The binder, a nanobody, covered a strand of the target's surface, along with the neighboring strand, loops and helices. The target was a LytTR family transcriptional regulator from Cytophagales, possibly a single domain of it. All structures and outcomes here were computed, and none came from an assay.

Target sequence: MSTASTASSARANAEELQNLRLYQREVGQQSFPVANLVFLQSETNYTWLYWQDGKRMLMPRTLKFYEPKLPKQHFFRLHRNCVVNARYIVAIEREQGGIFVVLTTGERLAISRRRWTAVKQFIHQYKLSMAN

Starting binder, numbered sequentially rather than by an antibody scheme: QVQLVESGGGLVQAGGSLRLSCAASGLTSSIRAMGWFRQAPGKEREFVAAIFLGGYIYYADSVKGRFTISRDNSKNTQYLQMNSLKPEDTAVYYCAAATGIVDRDSDSWDYWGQGTQVTVSS

A model of the two together, with the target as the first chain:
């Protein structure tokens, strides 16, 4: 539907500008720009949030709790334990040891063999959307 | 709208050194990666080295330890210092740049120079 697609696109753009509200015991609730979130990594029932300034936060929620709160235009699931913000991907590295996305912040995130086709398709479409 | 101009190629004896330069001009603020590829007669163009936004550097295995990629303060010029050159390094070297996500496949790179010949005699 044209109207639904237009409204959906407008909402997605607004979500790119929105903050992620996070509660920390000693600090209380704070808001963080989603654009500064580089990647998320699950650890059992917890999730590490990695930020563009190099800091990381361990949150007492699962990756599945956070993923729906993130703009789908930019955030993509690399594998069961990792979601990445494509804004920070600079390269794909292929070696005998596997396939990695390389981030501007220095991290190299492994891509599981099972997920490679989906990741490749997402990266291809992401590059097309940024070129236009 | 990005133009790349290579320089510094030439003839050198095995074991010698050359420094390649690549100056970028035009709409350079969107460049996220710069790099070098090379093509020997009868072979496919192959990745040599890249330097990325954020400062990360990759080298092909065949040049690691001998070649060094860098950028100057202007961020519009990259260099490839080639030491301990071997006859198998003989090729046309191409500067490349990209505004998006790249891999070692030349098809992922957006802009290309005209190439500079490097010839290493034995």
């Amino acid at each position: 539907m044209s109207t639904a697609s237009t409204a959906s696109s407008a909402r997605a753009n607004a979500e790119e500008l929105q903050n992620l509200r996070l509660y920390q015991r000693e600090v209380g609730q704070q808001s963080f720009p989603v654009a500064n979130l580089v990647f998320l990594q699950s650890e059992t029932n917890y999730t590490w949030l990695y930020w563009q300034d190099g800091k990381r936060m361990l949150m007492p929620r699962t990756l599945k709790f956070y993923e729906p709160k993130l703009p789908k235009q930019h955030f993509f699931r690399l594998h069961r334990n990792c979601v990445v913000n494509a804004r920070y991907i600079v390269a794909i590295e292929r070696e005998q040891g596997g396939i990695f996305v390389v981030l501007t912040t220095g991290e190299r995130l492994a891509i599981s063999r099972r997920r490679w086709t989906a990741v490749k398709q997402f990266i291809h479409q992401y590059k097309l959307s940024m070129a236009n | 709208q990005v133009q790349l101009v290579e320089s510094g190629g030439g003839l050198v004896q095995a074991g010698g050194s050359l420094r390649l330069s690549c100056a970028a001009s035009g709409l350079t603020s969107s460049i996220r990666a710069m790099g070098w590829f090379r093509q020997a007669p009868g072979k496919e163009r192959e990745f040599v080295a890249a330097i990325f936004l954020g400062g990360y550097i990759y080298y092909a295995d065949s040049v690691k330890g001998r070649f060094t990629i860098s950028r100057d303060n202007s961020k519009n010029t990259q260099y490839l210092q080639m030491n301990s050159l071997k006859p198998e390094d003989t090729a046309v070297y191409y500067c490349a740049a990209a505004t998006g996500i790249v891999d070692r496949d030349s098809d992922s790179w957006d802009y290309w120079g005209q190439g500079t010949q490097v010839t290493v005699s034995s």

The binder's CDR1 met the backbone around target R87, CDR2 lay over target V90, A91, E93 and V102, and CDR3 ran along the strand at target V90 and I92. Each candidate was compared with the parent sequence, the best design up to that point.

## Candidate 1: Y56E and Y58E

Both edits replaced CDR2 tyrosines: Y56 had rested against target G106, and Y58 against target E93 and V102. Predicted binding was greatly reduced, with no reliable pose. Trading two rings for acids near target E93 probably cost packing and added repulsion.

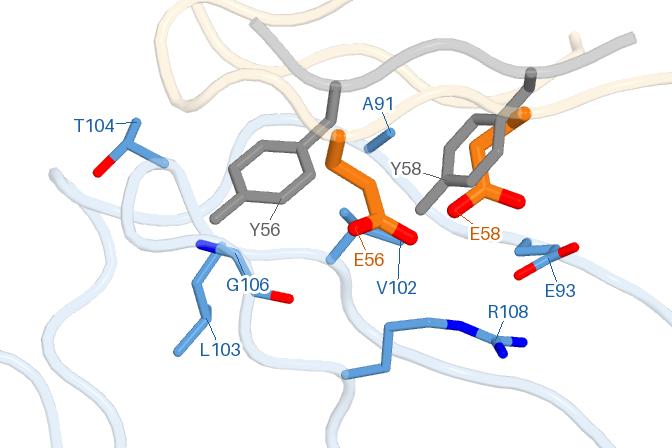
Y56E and Y58E near target E93, V102 and G106, with old side chains gray, new ones orange and target residues blue. The close-ups each come from a single predicted structure, whose polar contacts are dashed; the text goes by what most predictions agree on, which may be fewer bonds.

## Candidate 2: R32A

Binder R32, in CDR1, had hydrogen-bonded to the backbone of target R87 and I89. Alanine brought a large predicted loss and left the pose uncertain. A methyl group cannot make those bonds, which likely anchored the loop.

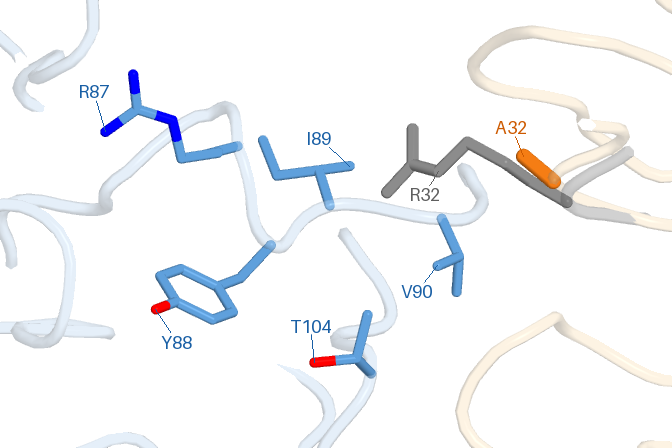
R32A near target R87 and I89.

## Candidate 3: S108F

Binder S108, in CDR3, had only grazed target K127. Phenylalanine was predicted to be severely damaging, and no dependable complex emerged. So faint a contact explained little, though the ring may have crowded the loop.

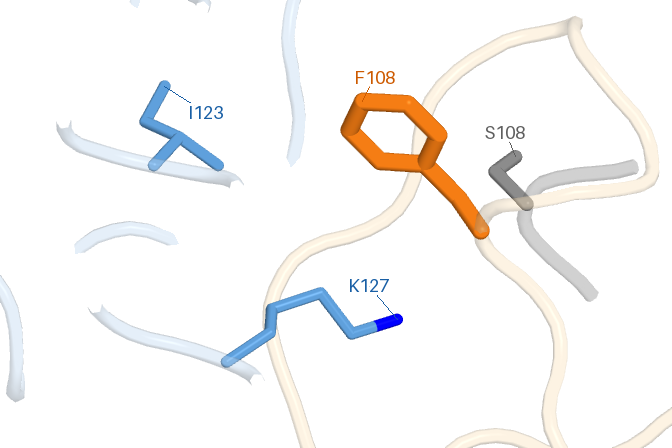
S108F near target I123 and K127.

## Candidate 4: R32G

This edit removed the binder side chain that had bonded to the backbone of target R87 and I89. The candidate ranked far worse, without a trustworthy pose. As with alanine, the missing hydrogen bonds were the likely cause.

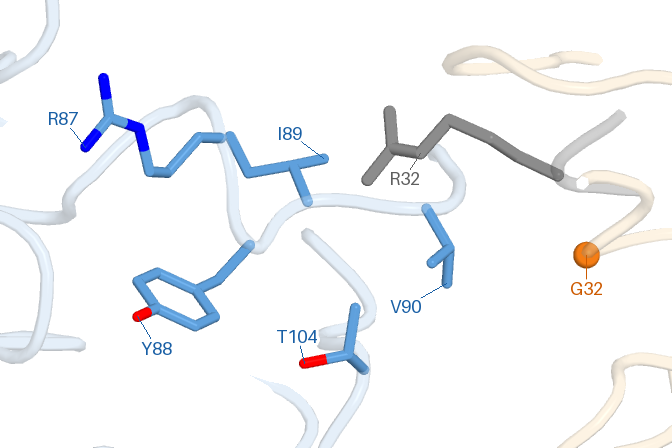
R32G near target R87 and I89.

## Candidate 5: F52M and S108T

Binder F52, in CDR2, had packed against target V90 and A91, while binder S108 had brushed target K127. The pair was predicted to be advantageous and became the parent sequence. M52 and T108 kept the same partners, so the contacts neither explained the gain nor assigned it to one edit.

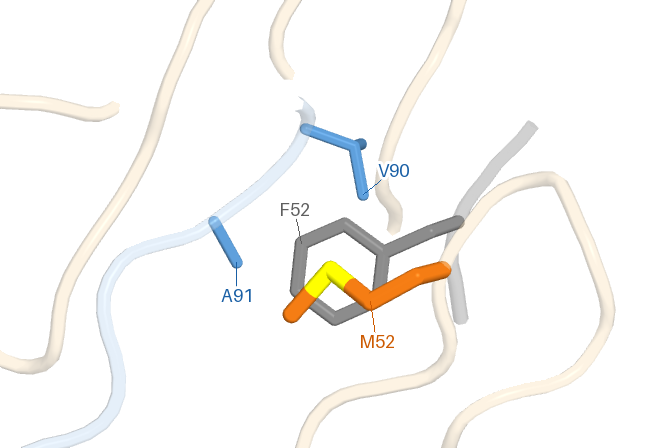
F52M beside target V90 and A91.

## Candidate 6: I101L and V102I

In CDR3, binder I101 had nestled against target I89 through I92 and I123, its backbone bonding to target K127. Binder V102 had paired backbones with target V90 and I92 and touched A91. Together the edits caused a large predicted loss, with no credible pose. Although both were conservative, either change of shape may have disturbed a close fit along the strand.

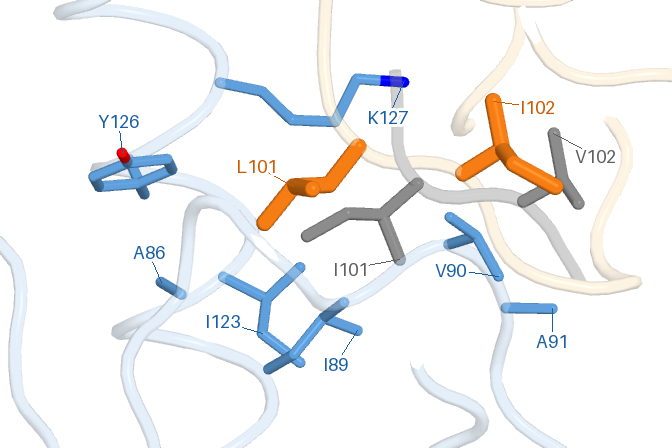
I101L and V102I near target I89, V90, A91 and I123.

## Candidate 7: R32K

Lysine replaced the binder arginine that had bridged the backbone of target R87 and I89. Predicted binding was reduced. K32 kept the bond to R87 and leaned on target V90, but lost the bond to I89. Positive charge alone seemed insufficient, probably because arginine's broad guanidinium group could reach both sites.

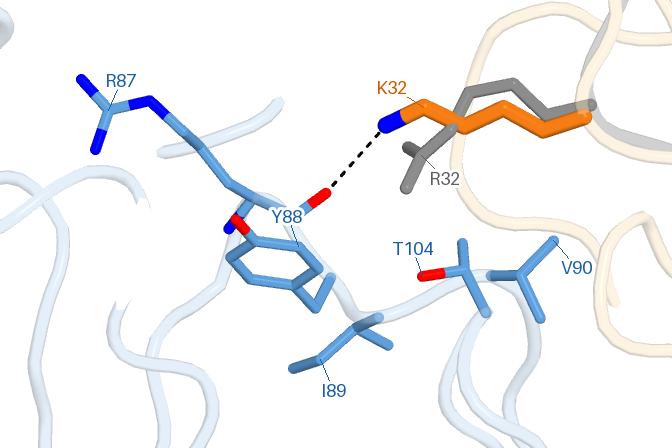
R32K near target R87, I89 and V90.

## Candidate 8: Y56D and Y58F

In the parent sequence, Y56 had hydrogen-bonded to target E93 and lain against E93, V102 and R108. Binder Y58 had lightly touched target A91, I92 and E93. The edits were predicted to be tolerated, ranking about level, and were not retained. D56 touched only target V102, F58 packed against target E93 and V102, and binder R104 gained a salt bridge to E93. These gains may have offset the lost contacts.

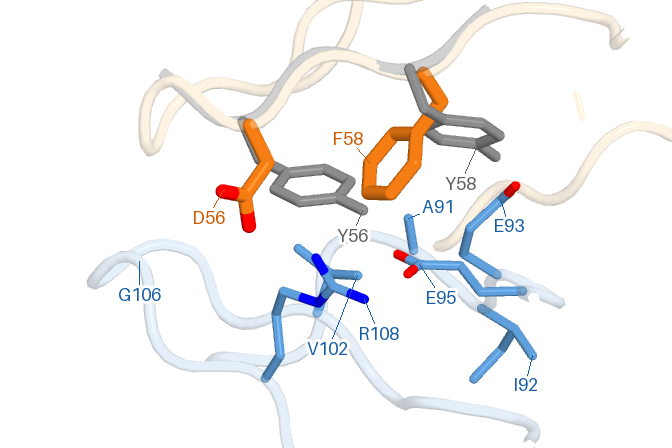
Y56D and Y58F near target E93, V102 and R108.

## Candidate 9: G54D and Y56I

Binder G54, in CDR2, had just reached target T104, and binder Y56 had contacted target E93, V102 and R108. This candidate ranked far worse and had no convincing pose. Since position 56 had accepted aspartate, the loss of a flexible glycine was a plausible cause, but the edits were not separated.

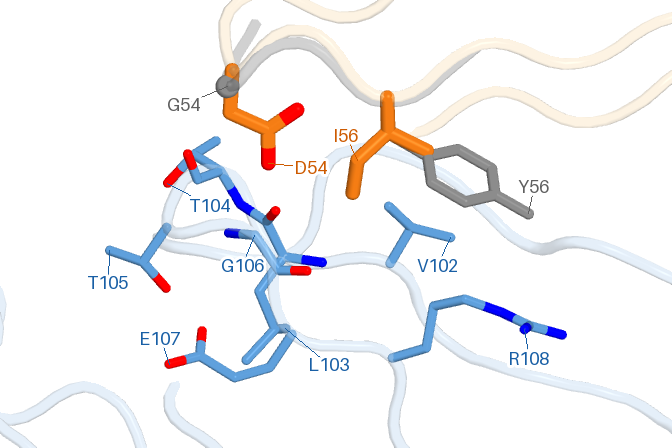
G54D and Y56I, laid onto the earlier design's pose, near target V102, T104 and R108.

## Candidate 10: R32L and R104K

Binder R32 had held the backbone of target R87 and I89, while binder R104, in CDR3, had skimmed target R94. Predicted binding fell sharply, and no clear pose was found. Leucine's inability to donate side-chain hydrogen bonds fitted the earlier losses at position 32, although R104K may have contributed.

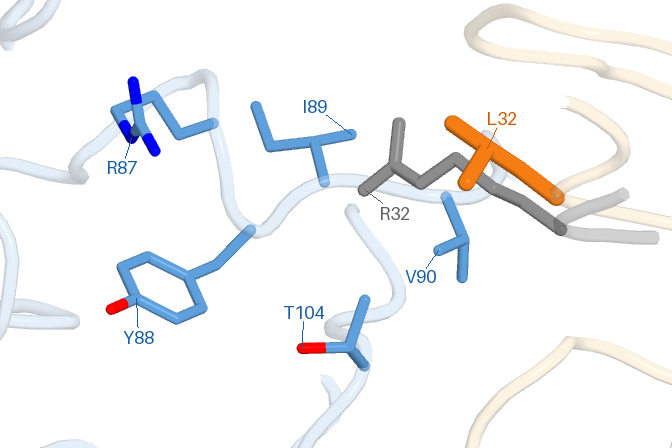
R32L near target R87 and I89.

## Candidate 11: M52Y and Y56R

Binder M52 had covered target V90 and A91. Binder Y56 had bonded to target E93 and rested on V102 and R108. The result was a predicted gain, and both edits were carried forward.

Y52 extended the packing to target V102, while R56 formed a salt bridge with target E93 and still lay against target V102 and R108. Wider coverage and charge pairing may have outweighed both the like charge of target R108 and a lost contact between binder I101 and target I92. Neither edit was tested alone.

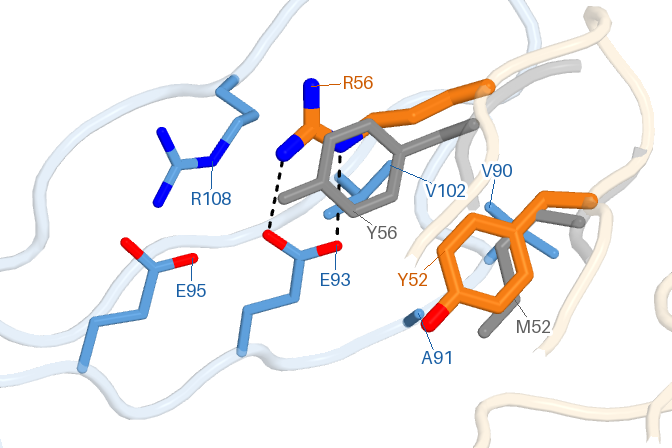
M52Y and Y56R near target V90, A91, E93, V102 and R108.

## Candidate 12: S106P

Binder S106, in CDR3, had made no lasting contact with the target. With proline, predicted binding was improved, and this became the parent sequence.

P106 made no steady contact either, but others shifted. Binder Y52 left target V102 to pack against and hydrogen-bond with E93, binder R56 bonded to the backbone of target G106, and binder D103 stopped packing against target I92. Proline may have stiffened CDR3 in a favorable shape, though the contacts could not establish this.

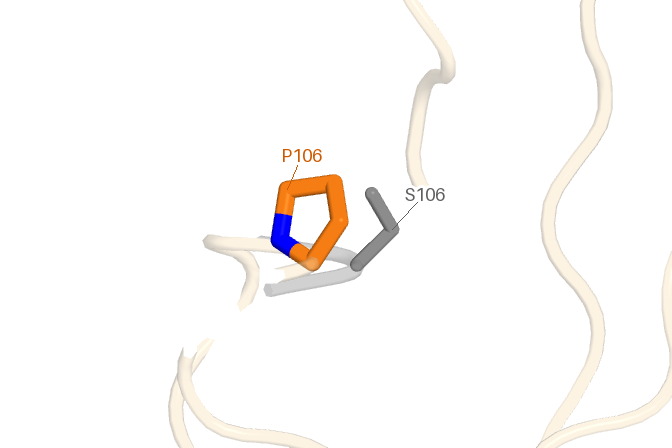
S106P, with no target residue close enough to be drawn.

## Candidate 13: L53R

Binder L53, in CDR2, had leaned on target T104. Predicted binding was essentially unchanged, and the parent sequence stayed. R53 kept that contact, probably through its long aliphatic stem, while binder R32 gained packing against target V90.

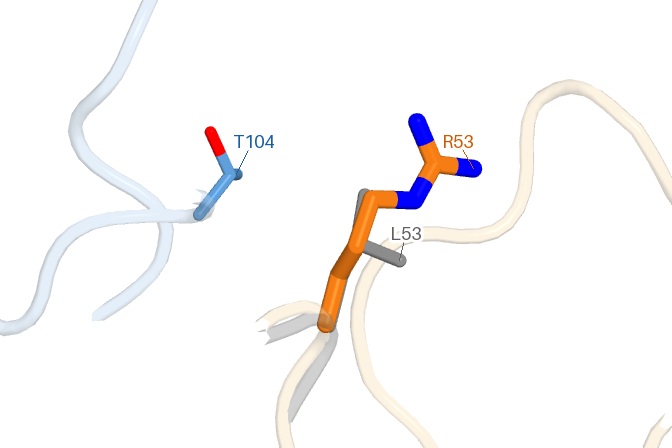
L53R beside target T104.

## Candidate 14: Y58H

Binder Y58 had by now spanned target E93, E95 and V102, hydrogen-bonding to E95. Histidine was predicted to be damaging, and H58 touched only E93. Binder Y52 and R56 lost their hydrogen bonds to target E93 and G106, respectively, while earlier contacts returned, including the salt bridge from R56 to E93. The smaller, more polar ring probably covered this patch less well.

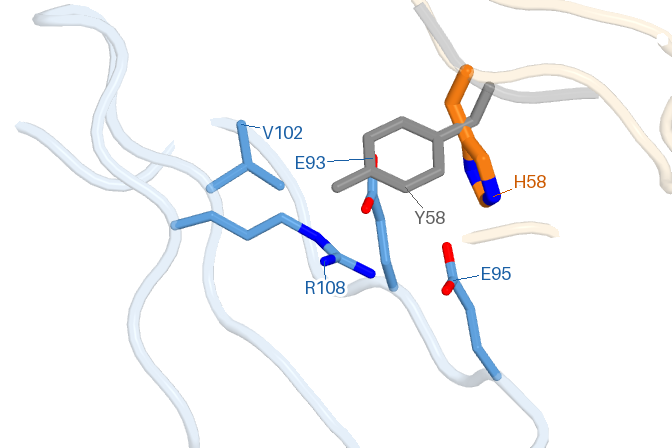
Y58H near target E93, E95 and V102.

## Candidate 15: L53Q and R104L

Binder L53 had touched target T104, and binder R104 had formed a salt bridge with target E93. The pair ranked worse. Q53 preserved its contact, but L104 made no steady one. Binder R56 traded its bond to target G106 for salt bridges with target E93 and E95, and binder Y52 lost its hold on E93. Removing the charge at position 104 was the likelier cause, although it was not isolated.

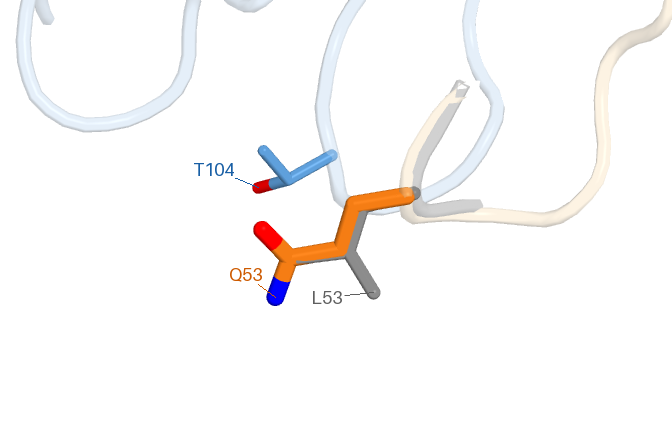
L53Q beside target T104.

## The best design

Candidate 12 was the best overall, differing from the start by F52Y, Y56R, S106P and S108T. It ranked far better than the starting binder, and its interface was predicted with confidence.

Final sequence: QVQLVESGGGLVQAGGSLRLSCAASGLTSSIRAMGWFRQAPGKEREFVAAIYLGGRIYYADSVKGRFTISRDNSKNTQYLQMNSLKPEDTAVYYCAAATGIVDRDPDTWDYWGQGTQVTVSS

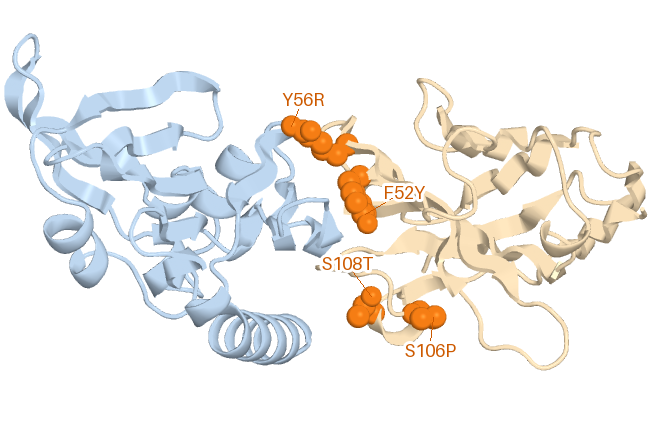
The final complex, target pale blue and binder pale orange, with side chains that differ from the start as orange spheres.

The predictions favored arginine at binder position 32, bonding to the backbone of target R87 and I89; even lysine fell short. They also favored keeping binder I101 against the hydrophobic patch around target I89 and I123, with binder V102 pairing along the strand.

Around acidic target E93 and E95, the preferred binder offered rings, hydrogen-bond donors and positive charge: Y52, Y58, R56 and R104. The evidence for Y52, R56 and R104 came from paired edits. Binder position 53 accepted leucine or arginine, proline was favored at 106, and small residues suited 108.

The predictions argued against shortening binder R32, or placing histidine at 58 or phenylalanine at 108. They also disfavored the pairs Y56E with Y58E, G54D with Y56I, I101L with V102I, and L53Q with R104L.